The target was a DUF488 family protein from Chloroflexota. Its binding site was a largely helical surface, with an adjoining loop, where charged side chains lay among hydrophobic ones.

Target sequence: MPVRAKSIYEEATPDDGVRILTTNYWPRGVSKERAGTYIRALAPTRELLHAFKDGEIGWPEYEKRYLAEMEGDRQREEIARIAGLAQTETVTVMCMCKDERMCHRSLLRTLIEQEMERTA

The binder was an antibody Fv, with VH and VL each numbered sequentially rather than by an antibody convention.

Starting design: VH: QVQLVQSGPEVKKPGASVKVSCKASGYTFTDDAISWVRQAPGQGLEWLGWIIPRNGKTNYAQKFQGRVTMTTDTSTSTASMELRSLRSDDTAVYYCARLNAYVGDYYNLVYFTAMDPWGQGTLVTVSS VL: DIQMTQSPVSLSASVGDRVTITCRASQSVRARLNWYQQKPGRAPKLLIYYASILQTGGPSRFSGRGSETEFSLTISSLQPEDFATYYCQQSFRSPLTFGQGTKLEIK

Structure prediction before any mutation:
């Protein structure tokens, strides 16, 4: 089944399936129904996010460091669980960023898709 | 300064093999992948495959599967591509390029960005 | 395999013109789309990666946009040194694939 990536601020639709929020903090004004499942472990660390947002590192370095963070024990466990779920259900991973291309949700989507292929 | 320097031009007869080498410098060779791309005279770019120096994993374009072998030597930071059973339509410039990548330890995960820089190219001419 | 289709195949334009080259993928490549510039007799050179990020040292007149399947490269004010062939290339899924190229000629 598809793995999708959206901003939490995009319109939620039934096509989203299982919704998973992956932010460091709960976004202001967001209901539990809209957020779905909250998995903070899949957010970039605050230090990594600030390094990128402050211009200390560019996207290529951010990408590599986020992917390295997702190899942690908790992150691997959560990605494996989500990949298992995604075999039979649509999953939508979410963050707050406007630009999907420059946001961890696009990287996380790929990690889940690759895990699905490995375990299929 | 990251640099990829390729071996010199080759002239071969049909049925022979060719091996093109690519020496990398200016970066940690095992941090990224090496991609091979060719360009026949007057034609576009055609991807042949990639190799990951850290673990030796390869992926070849189906057109070349069975005819191509890519290897690396991490002690000399050198990538090599061998193309066997050459035909006249294999005449091309062959490029190596650093393929920016994340190569994970746990999943053996590969995640690519772009090819930068490219080697200078190696002309391989196949004629009777 | 993900096929990349560029348009136009070739074009001629004058110095100062705004030029747009498009690239379509047969299936989603997310934003893993790169643009390369190749001058005659030279190796290709990375110009834009991640659909829209200009490579360090690249001229600001070049910009990229798009996601999923539809992408474009725009030169805002064409310069004589922009005579080249431009290739899009996706890095989302092996086999990595290139568009057929767009040859840009300066009048």
């Amino acid at each position: 089944m598809p793995v999708r990536a959206k901003s939490i601020y995009e319109e939620a639709t039934p096509d989203d399936g299982v919704r998973i929020l992956t932010t460091n903090y709960w976004p202001r004004g967001v209901s539990k129904e809209r957020a779905g499942t909250y998995i903070r472990a899949l957010a970039p660390t605050r230090e990594l996010l600030h390094a990128f947002k402050d211009g200390e590192i560019g996207w290529p370095e951010y990408e590599k460091r986020y992917l390295a963070e997702m190899e942690g024990d908790r992150q691997r466990e959560e990605i494996a669980r989500i990949a298992g779920l995604a075999q039979t259900e649509t999953v939508t991973v979410m963050c707050m960023c406007k630009d999907e291309r420059m946001c961890h949700r696009s990287l996380l989507r790929t990690l889940i898709e690759q895990e699905m292929e490995r375990t299929a | 300064q990251v640099q990829l320097v390729q071996s010199g031009p080759e002239v071969k007869k049909p049925g022979a093999s060719v091996k093109v080498s690519c020496k990398a410098s200016g970066y940690t060779f095992t941090d990224d992948a090496i991609s091979w791309v060719r360009q026949a005279p007057g034609q576009g770019l055609e991807w042949l495959g990639w190799i990951i120096p850290r673990n030796g994993k390869t992926n070849y374009a189906q057109k070349f599967q069975g005819r191509v072998t890519m290897t690396t030597d991490t002690s000399t930071s050198t990538a090599s591509m061998e193309l066997r059973s050459l035909r006249s339509d294999d005449t091309a410039v062959y490029y190596c390029a650093r393929l920016n990548a994340y190569v994970g330890d746990y999943y053996n995960l590969v995640y690519f960005t772009a090819m930068d820089p490219w080697g200078q190219g190696t002309l391989v001419t196949v004629s009777s | 395999d993900i096929q990349m289709t560029q348009s136009p195949v070739s074009l001629s334009a004058s110095v100062g013109d705004r030029v747009t080259i498009t690239c379509r993928a047969s299936q989603s490549v997310r934003a893993r789309l790169n643009w390369y510039q190749q001058k005659p007799g030279r190796a290709p050179k990375l110009l834009i990666y991640y659909a829209s990020i200009l490579q360090t040292g690249g001229p600001s007149r070049f910009s990229g946009r798009g996601s999923e399947t539809e992408f474009s490269l725009t030169i805002s004010s064409l310069q004589p040194e922009d005579f080249a062939t431009y290739y899009c290339q996706q890095s989302f899924r092996s086999p990595l694939t290139f568009g057929q190229g767009t040859k840009l000629e300066i009048k």

Every structure and binding outcome described here was computed, not measured.

In the starting model, CDR-H3 lay across the target's helices. VH Y102 rested against target K64, L67, A68 and E71, while VH Y111 covered target L67, L107 and T110. VL met the target around W59, P60, R101 and M102, and both chains formed salt bridges. Each round edited the best design so far, called the incumbent.

Round 1 tried VH A101K, which, according to the model, likely diminished binding greatly. The CDR-H3 alanine had only grazed target K64, and with lysine in its place no reliable complex was predicted. A long, positive side chain may have been both crowded and repelled beside the target's lysine. The starting design remained the incumbent.

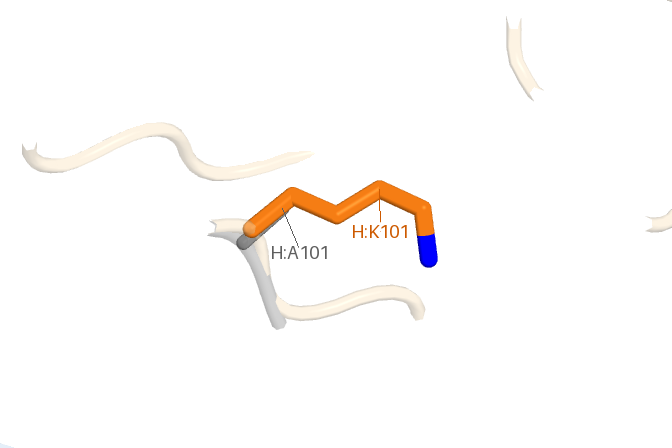
VH A101K is shown with the old side chain gray and the new one orange; target residues, blue in close-ups, are too distant to be drawn here. The close-ups each come from a single predicted structure, whose polar contacts are dashed; the text goes by what most predictions agree on, which may be fewer bonds.

Round 2 made VH Y106E, and the predicted consequence for complex formation was a loss. This CDR-H3 tyrosine had lain against target R76. Glutamate might seem a natural partner for arginine, but the variant could not be placed on the target with confidence. The broad face of the ring perhaps mattered more than an opposite charge, and the edit was dropped.

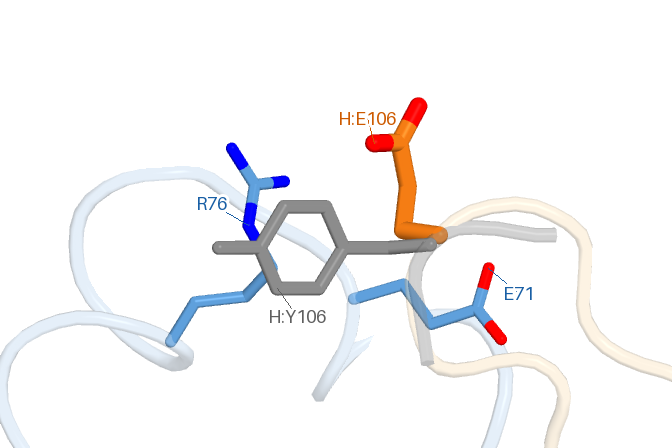
VH Y106E is shown with target E71 and R76.

In round 3, applying VH Y106R/T113Y to the incumbent disfavored modelled binding. VH R106 gave up the packing on target R76 and only brushed E71. VH Y113 kept the threonine's hydrogen bond to target E63 and added packing against E63 and K64, but elsewhere VH L109 lost its contact with target Q114. Placing arginine near arginine was a plausible cost, although neither edit was tested alone. Both were discarded.

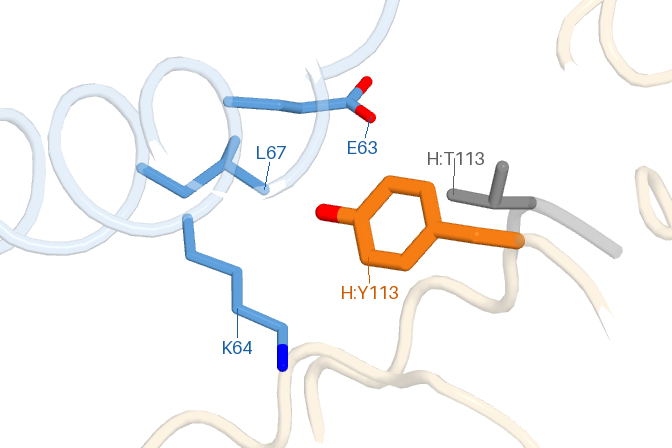
VH T113Y is shown with target E63, K64 and L67.

Round 4 tested VH R54I/G104S, which placed above the incumbent in predicted binding. Position 54, in CDR-H2, had no stable contact with the target before or after. In CDR-H3, the glycine had scarcely reached target E71, whereas the serine formed a hydrogen bond to it. VH D105 lost its backbone hydrogen bond to E71 but also ceased to hold a negative charge near that glutamate, and VH N108 gained a backbone hydrogen bond to target Q114. A neutral hydroxyl probably suited E71 better than a nearby carboxylate, though a contribution from R54I could not be excluded. Both edits were carried forward.

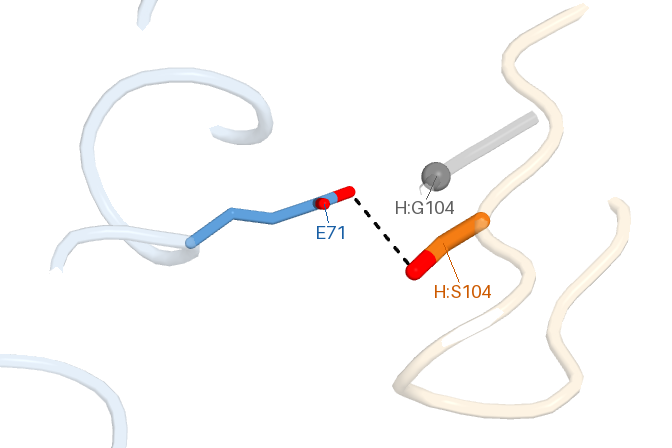
VH G104S is shown with target E71.

Round 5 combined VH S104Y with VL Y50K, and the model indicated that binding was likely much diminished. The serine had bonded to target E71, and the CDR-L2 tyrosine had leaned on target W59. No trustworthy pose emerged to show what replaced these contacts. A ring may have been too large at VH 104, or lysine unwelcome near target R101. The incumbent stood.

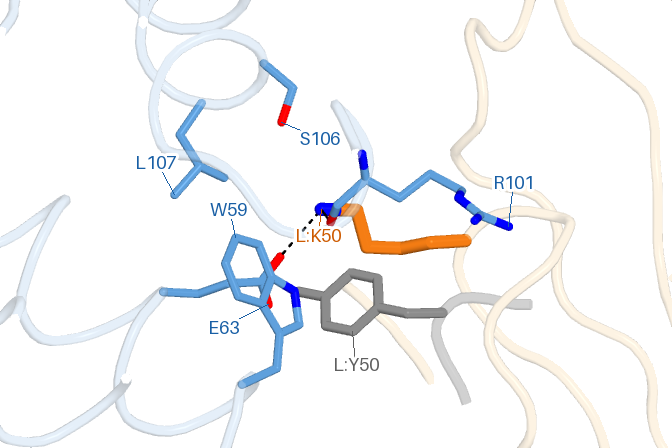
VL Y50K is shown with target W59, E63, R101, S106 and L107.

Round 6 made VH L109I, and the computed consequence was a large loss of binding. Isoleucine lay against target Q114 as leucine had, but the surroundings changed. VH Y102 lost its hydrogen bond to the backbone of target L67 and its packing on A68, and VH N108 lost its backbone bond to target Q114. New packing by VH Y111 on target L111 and Q114, and by VL R30 on target R109, did not compensate. Isoleucine branches closer to the backbone than leucine and may have distorted CDR-H3. The edit was rejected.

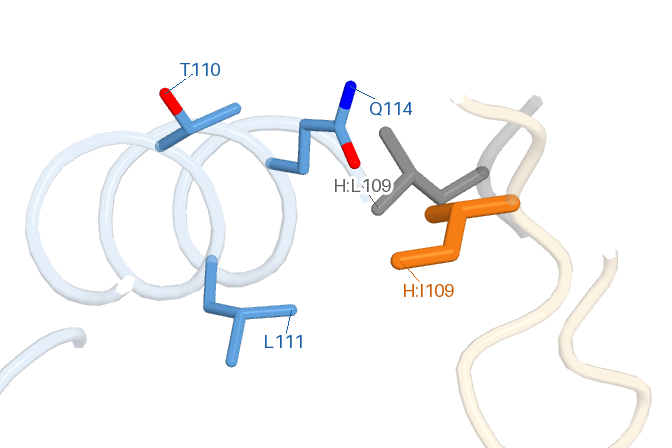
VH L109I is shown with target T110, L111 and Q114.

Applied to the incumbent in round 7, VL R30V/R32K was roughly neutral for predicted binding. In CDR-L1, R30 had formed a salt bridge with target E113 while sitting near the like charge of R109, and R32 had paired with target E63. Neither replacement held a steady contact. VH Y111 meanwhile gained a hydrogen bond to target E63 and lost its packing on T110. The salt bridges appeared dispensable, perhaps because relieved repulsion and the new bond offset their loss. The incumbent kept its arginines.

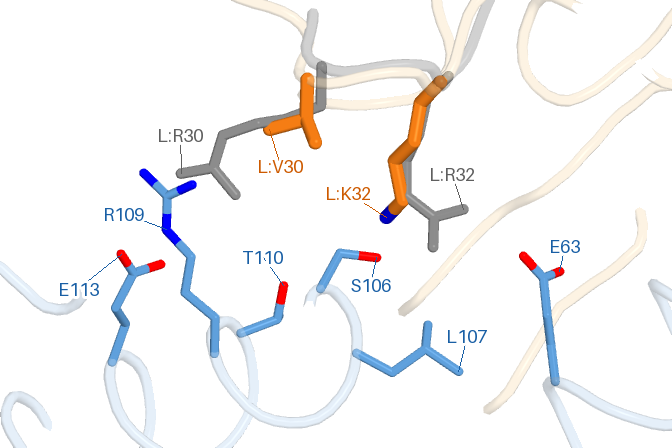
VL R30V/R32K is shown with target residues including E63, R109, T110 and E113.

Round 8 tested VH Y106L, which fell below the incumbent in computed binding. Leucine still lay against target R76 and also reached E71, but VH Y102 lost its packing on target A68. Together with the glutamate and arginine variants, this suggested that the position favored tyrosine's flat ring and that merely touching R76 was insufficient. Tyrosine stayed.

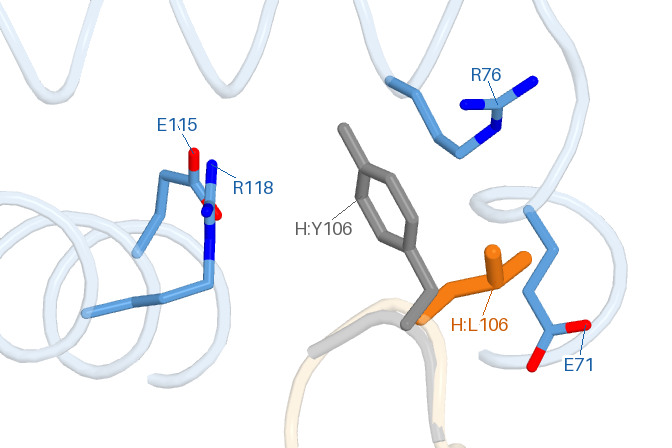
VH Y106L is shown with target E71, R76, E115 and R118.

Round 9 tried VL R30W/A31D, which by the model's account likely weakened binding. Tryptophan gave up the salt bridge to target E113 and found no lasting partner, while aspartate packed against target R101 as alanine had, without forming a salt bridge. VH Y111 lost its contact with target T110. Similar losses had been tolerated in round 7, so the contacts did not explain this result. Neither edit was kept.

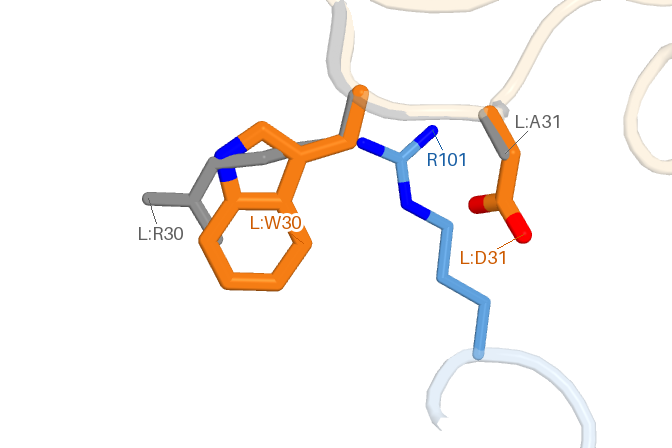
VL R30W/A31D is shown with target R101, with the old binder laid onto the new pose.

Round 10 paired VH Y111I with VL Y49H, and the predicted consequence for complex formation was a gain. VH Y111 had spread over target E63, L67, L107 and T110, whereas isoleucine packed only on L67. In the VL framework, histidine touched target P60 more lightly than tyrosine had. VH Y102 also lost its hydrogen bond to the backbone of target L67. These reduced contacts did not account for the gain. Smaller side chains may have let the surfaces settle together more easily, but neither edit could be credited alone. Both entered the incumbent.

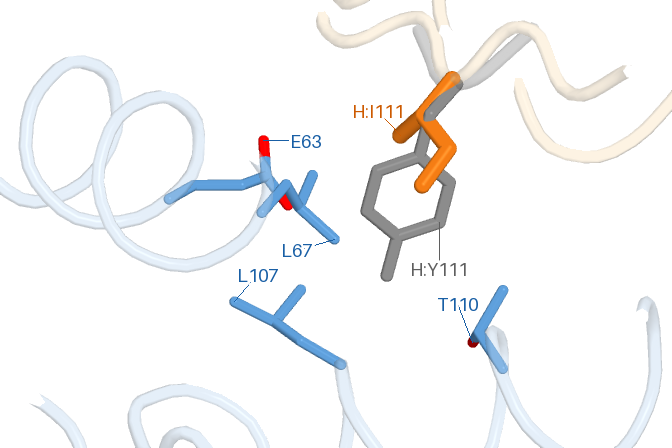
VH Y111I is shown with target E63, L67, L107 and T110.

In round 11, VH D105K, applied to the new incumbent, disfavored predicted binding. Neither aspartate nor lysine had a persistent contact with the target, so the interface offered no direct explanation. The charge reversal may have altered the preferred shape of CDR-H3. Aspartate was retained.

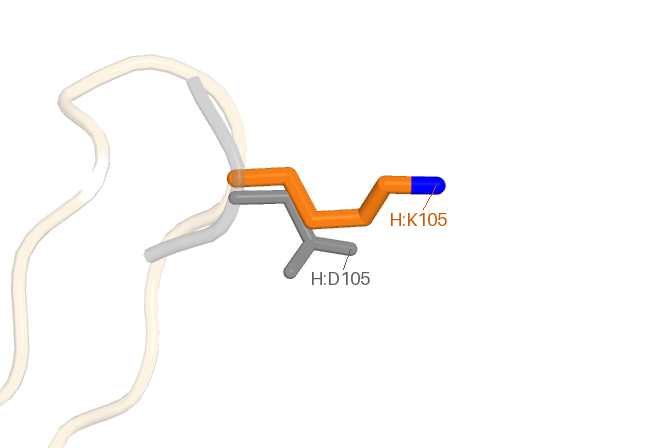
VH D105K is shown with no target residue near enough to be drawn.

Round 12 tested VH L109K, which ranked far below the incumbent in modelled binding. Leucine had rested on target Q114, and the lysine variant yielded no dependable arrangement of the complex. Since isoleucine had also fared badly, the position seemed to need leucine's particular shape as well as its nonpolar character. The incumbent was unchanged.

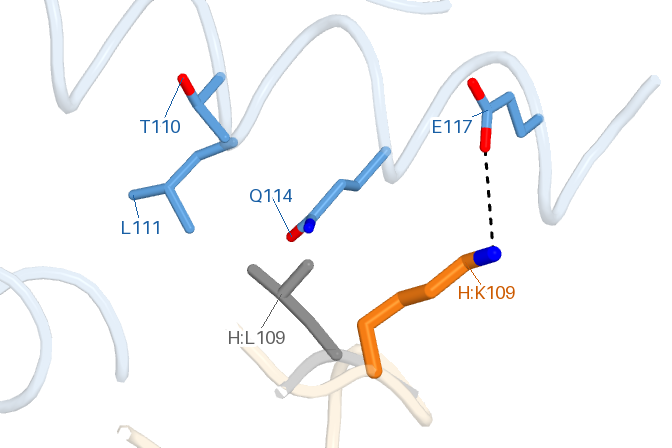
VH L109K is shown with target T110, L111, Q114 and E117.

In round 13, the VH A114M edit helped predicted binding. Alanine had made no steady contact from this part of CDR-H3, but methionine reached target P60 and packed against it. Its long, flexible, nonpolar side chain probably filled spare room beside the proline ring. As a single edit, it could be credited with the gain, and it was carried forward.

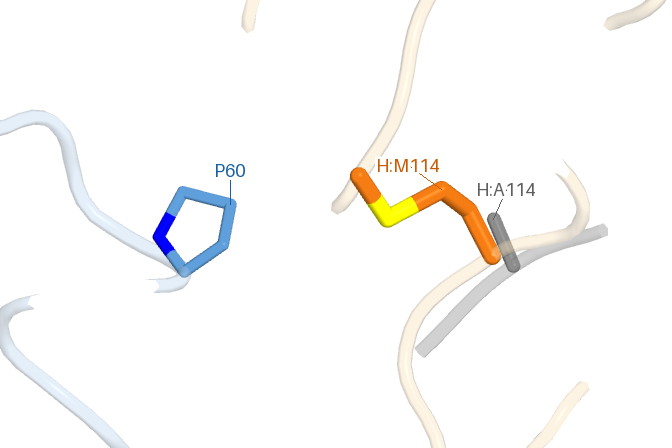
VH A114M is shown with target P60.

Round 14 tried VH D32E, which the model suggested had little or no effect on binding. Both acids formed a salt bridge from CDR-H1 to target K64, and elsewhere VL R30 gained packing on target R109. The flexible lysine could apparently accommodate either length of partner. The incumbent kept its aspartate.

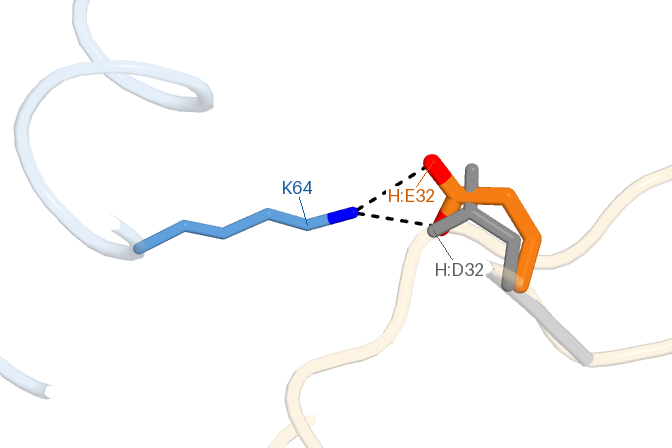
VH D32E is shown with target K64.

Round 15 made VL Y50G/I53L, with no appreciable difference in predicted complex formation. The tyrosine had packed against target W59 and R101 and hydrogen-bonded to the R101 backbone, whereas glycine only skimmed R101. Leucine preserved the isoleucine's contacts with target W59 and M102. The ring thus seemed less important than its contacts implied, at least with leucine at VL 53. The edits were not adopted.

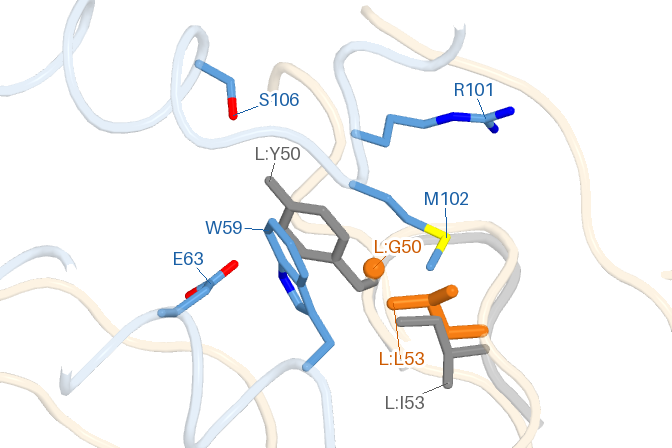
VL Y50G/I53L is shown with target W59, E63, R101, M102 and S106.

The best design overall was the incumbent established in round 13, carrying VH R54I/G104S/Y111I/A114M and VL Y49H. Its predicted binding was far better than that of the starting design, and its interface was modelled with confidence.

Final design: VH: QVQLVQSGPEVKKPGASVKVSCKASGYTFTDDAISWVRQAPGQGLEWLGWIIPINGKTNYAQKFQGRVTMTTDTSTSTASMELRSLRSDDTAVYYCARLNAYVSDYYNLVIFTMMDPWGQGTLVTVSS VL: DIQMTQSPVSLSASVGDRVTITCRASQSVRARLNWYQQKPGRAPKLLIHYASILQTGGPSRFSGRGSETEFSLTISSLQPEDFATYYCQQSFRSPLTFGQGTKLEIK

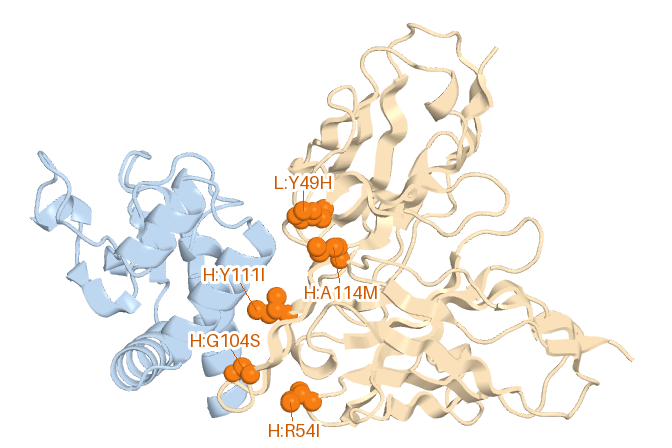
The whole final complex is shown with the target pale blue, the binder pale orange and the side chains that differ from the start as orange spheres.

For this target, the predictions favored an interface carried by CDR-H3, with aromatic and nonpolar side chains laid along the helices. VH Y102 covered target K64, L67 and A68, and VH Y107 covered target E71, I79 and L111, although neither tyrosine was varied. Among the tested positions, the preferences were tyrosine at VH 106 against target R76, leucine at VH 109 against target Q114, and methionine at VH 114 against target P60. Serine at VH 104, bonding to target E71, and isoleucine at VH 111, against target L67, were each favored as part of a pair of edits.

Around this core, the models accepted either acid at VH 32 opposite target K64, and VH T113 supplied a hydrogen bond to target E63. VL was more tolerant in places: its CDR-L1 salt bridges could be given up, as could the ring at VL 50 when a leucine at VL 53 covered target W59 and M102. The predictions argued against lysine at VH 101, 105 or 109, against replacing VH Y106, and against even the conservative isoleucine at VH 109. They also disfavored the pairs that combined a new aromatic ring with a new charge: VH Y106R/T113Y, VL R30W/A31D, and VH S104Y with VL Y50K.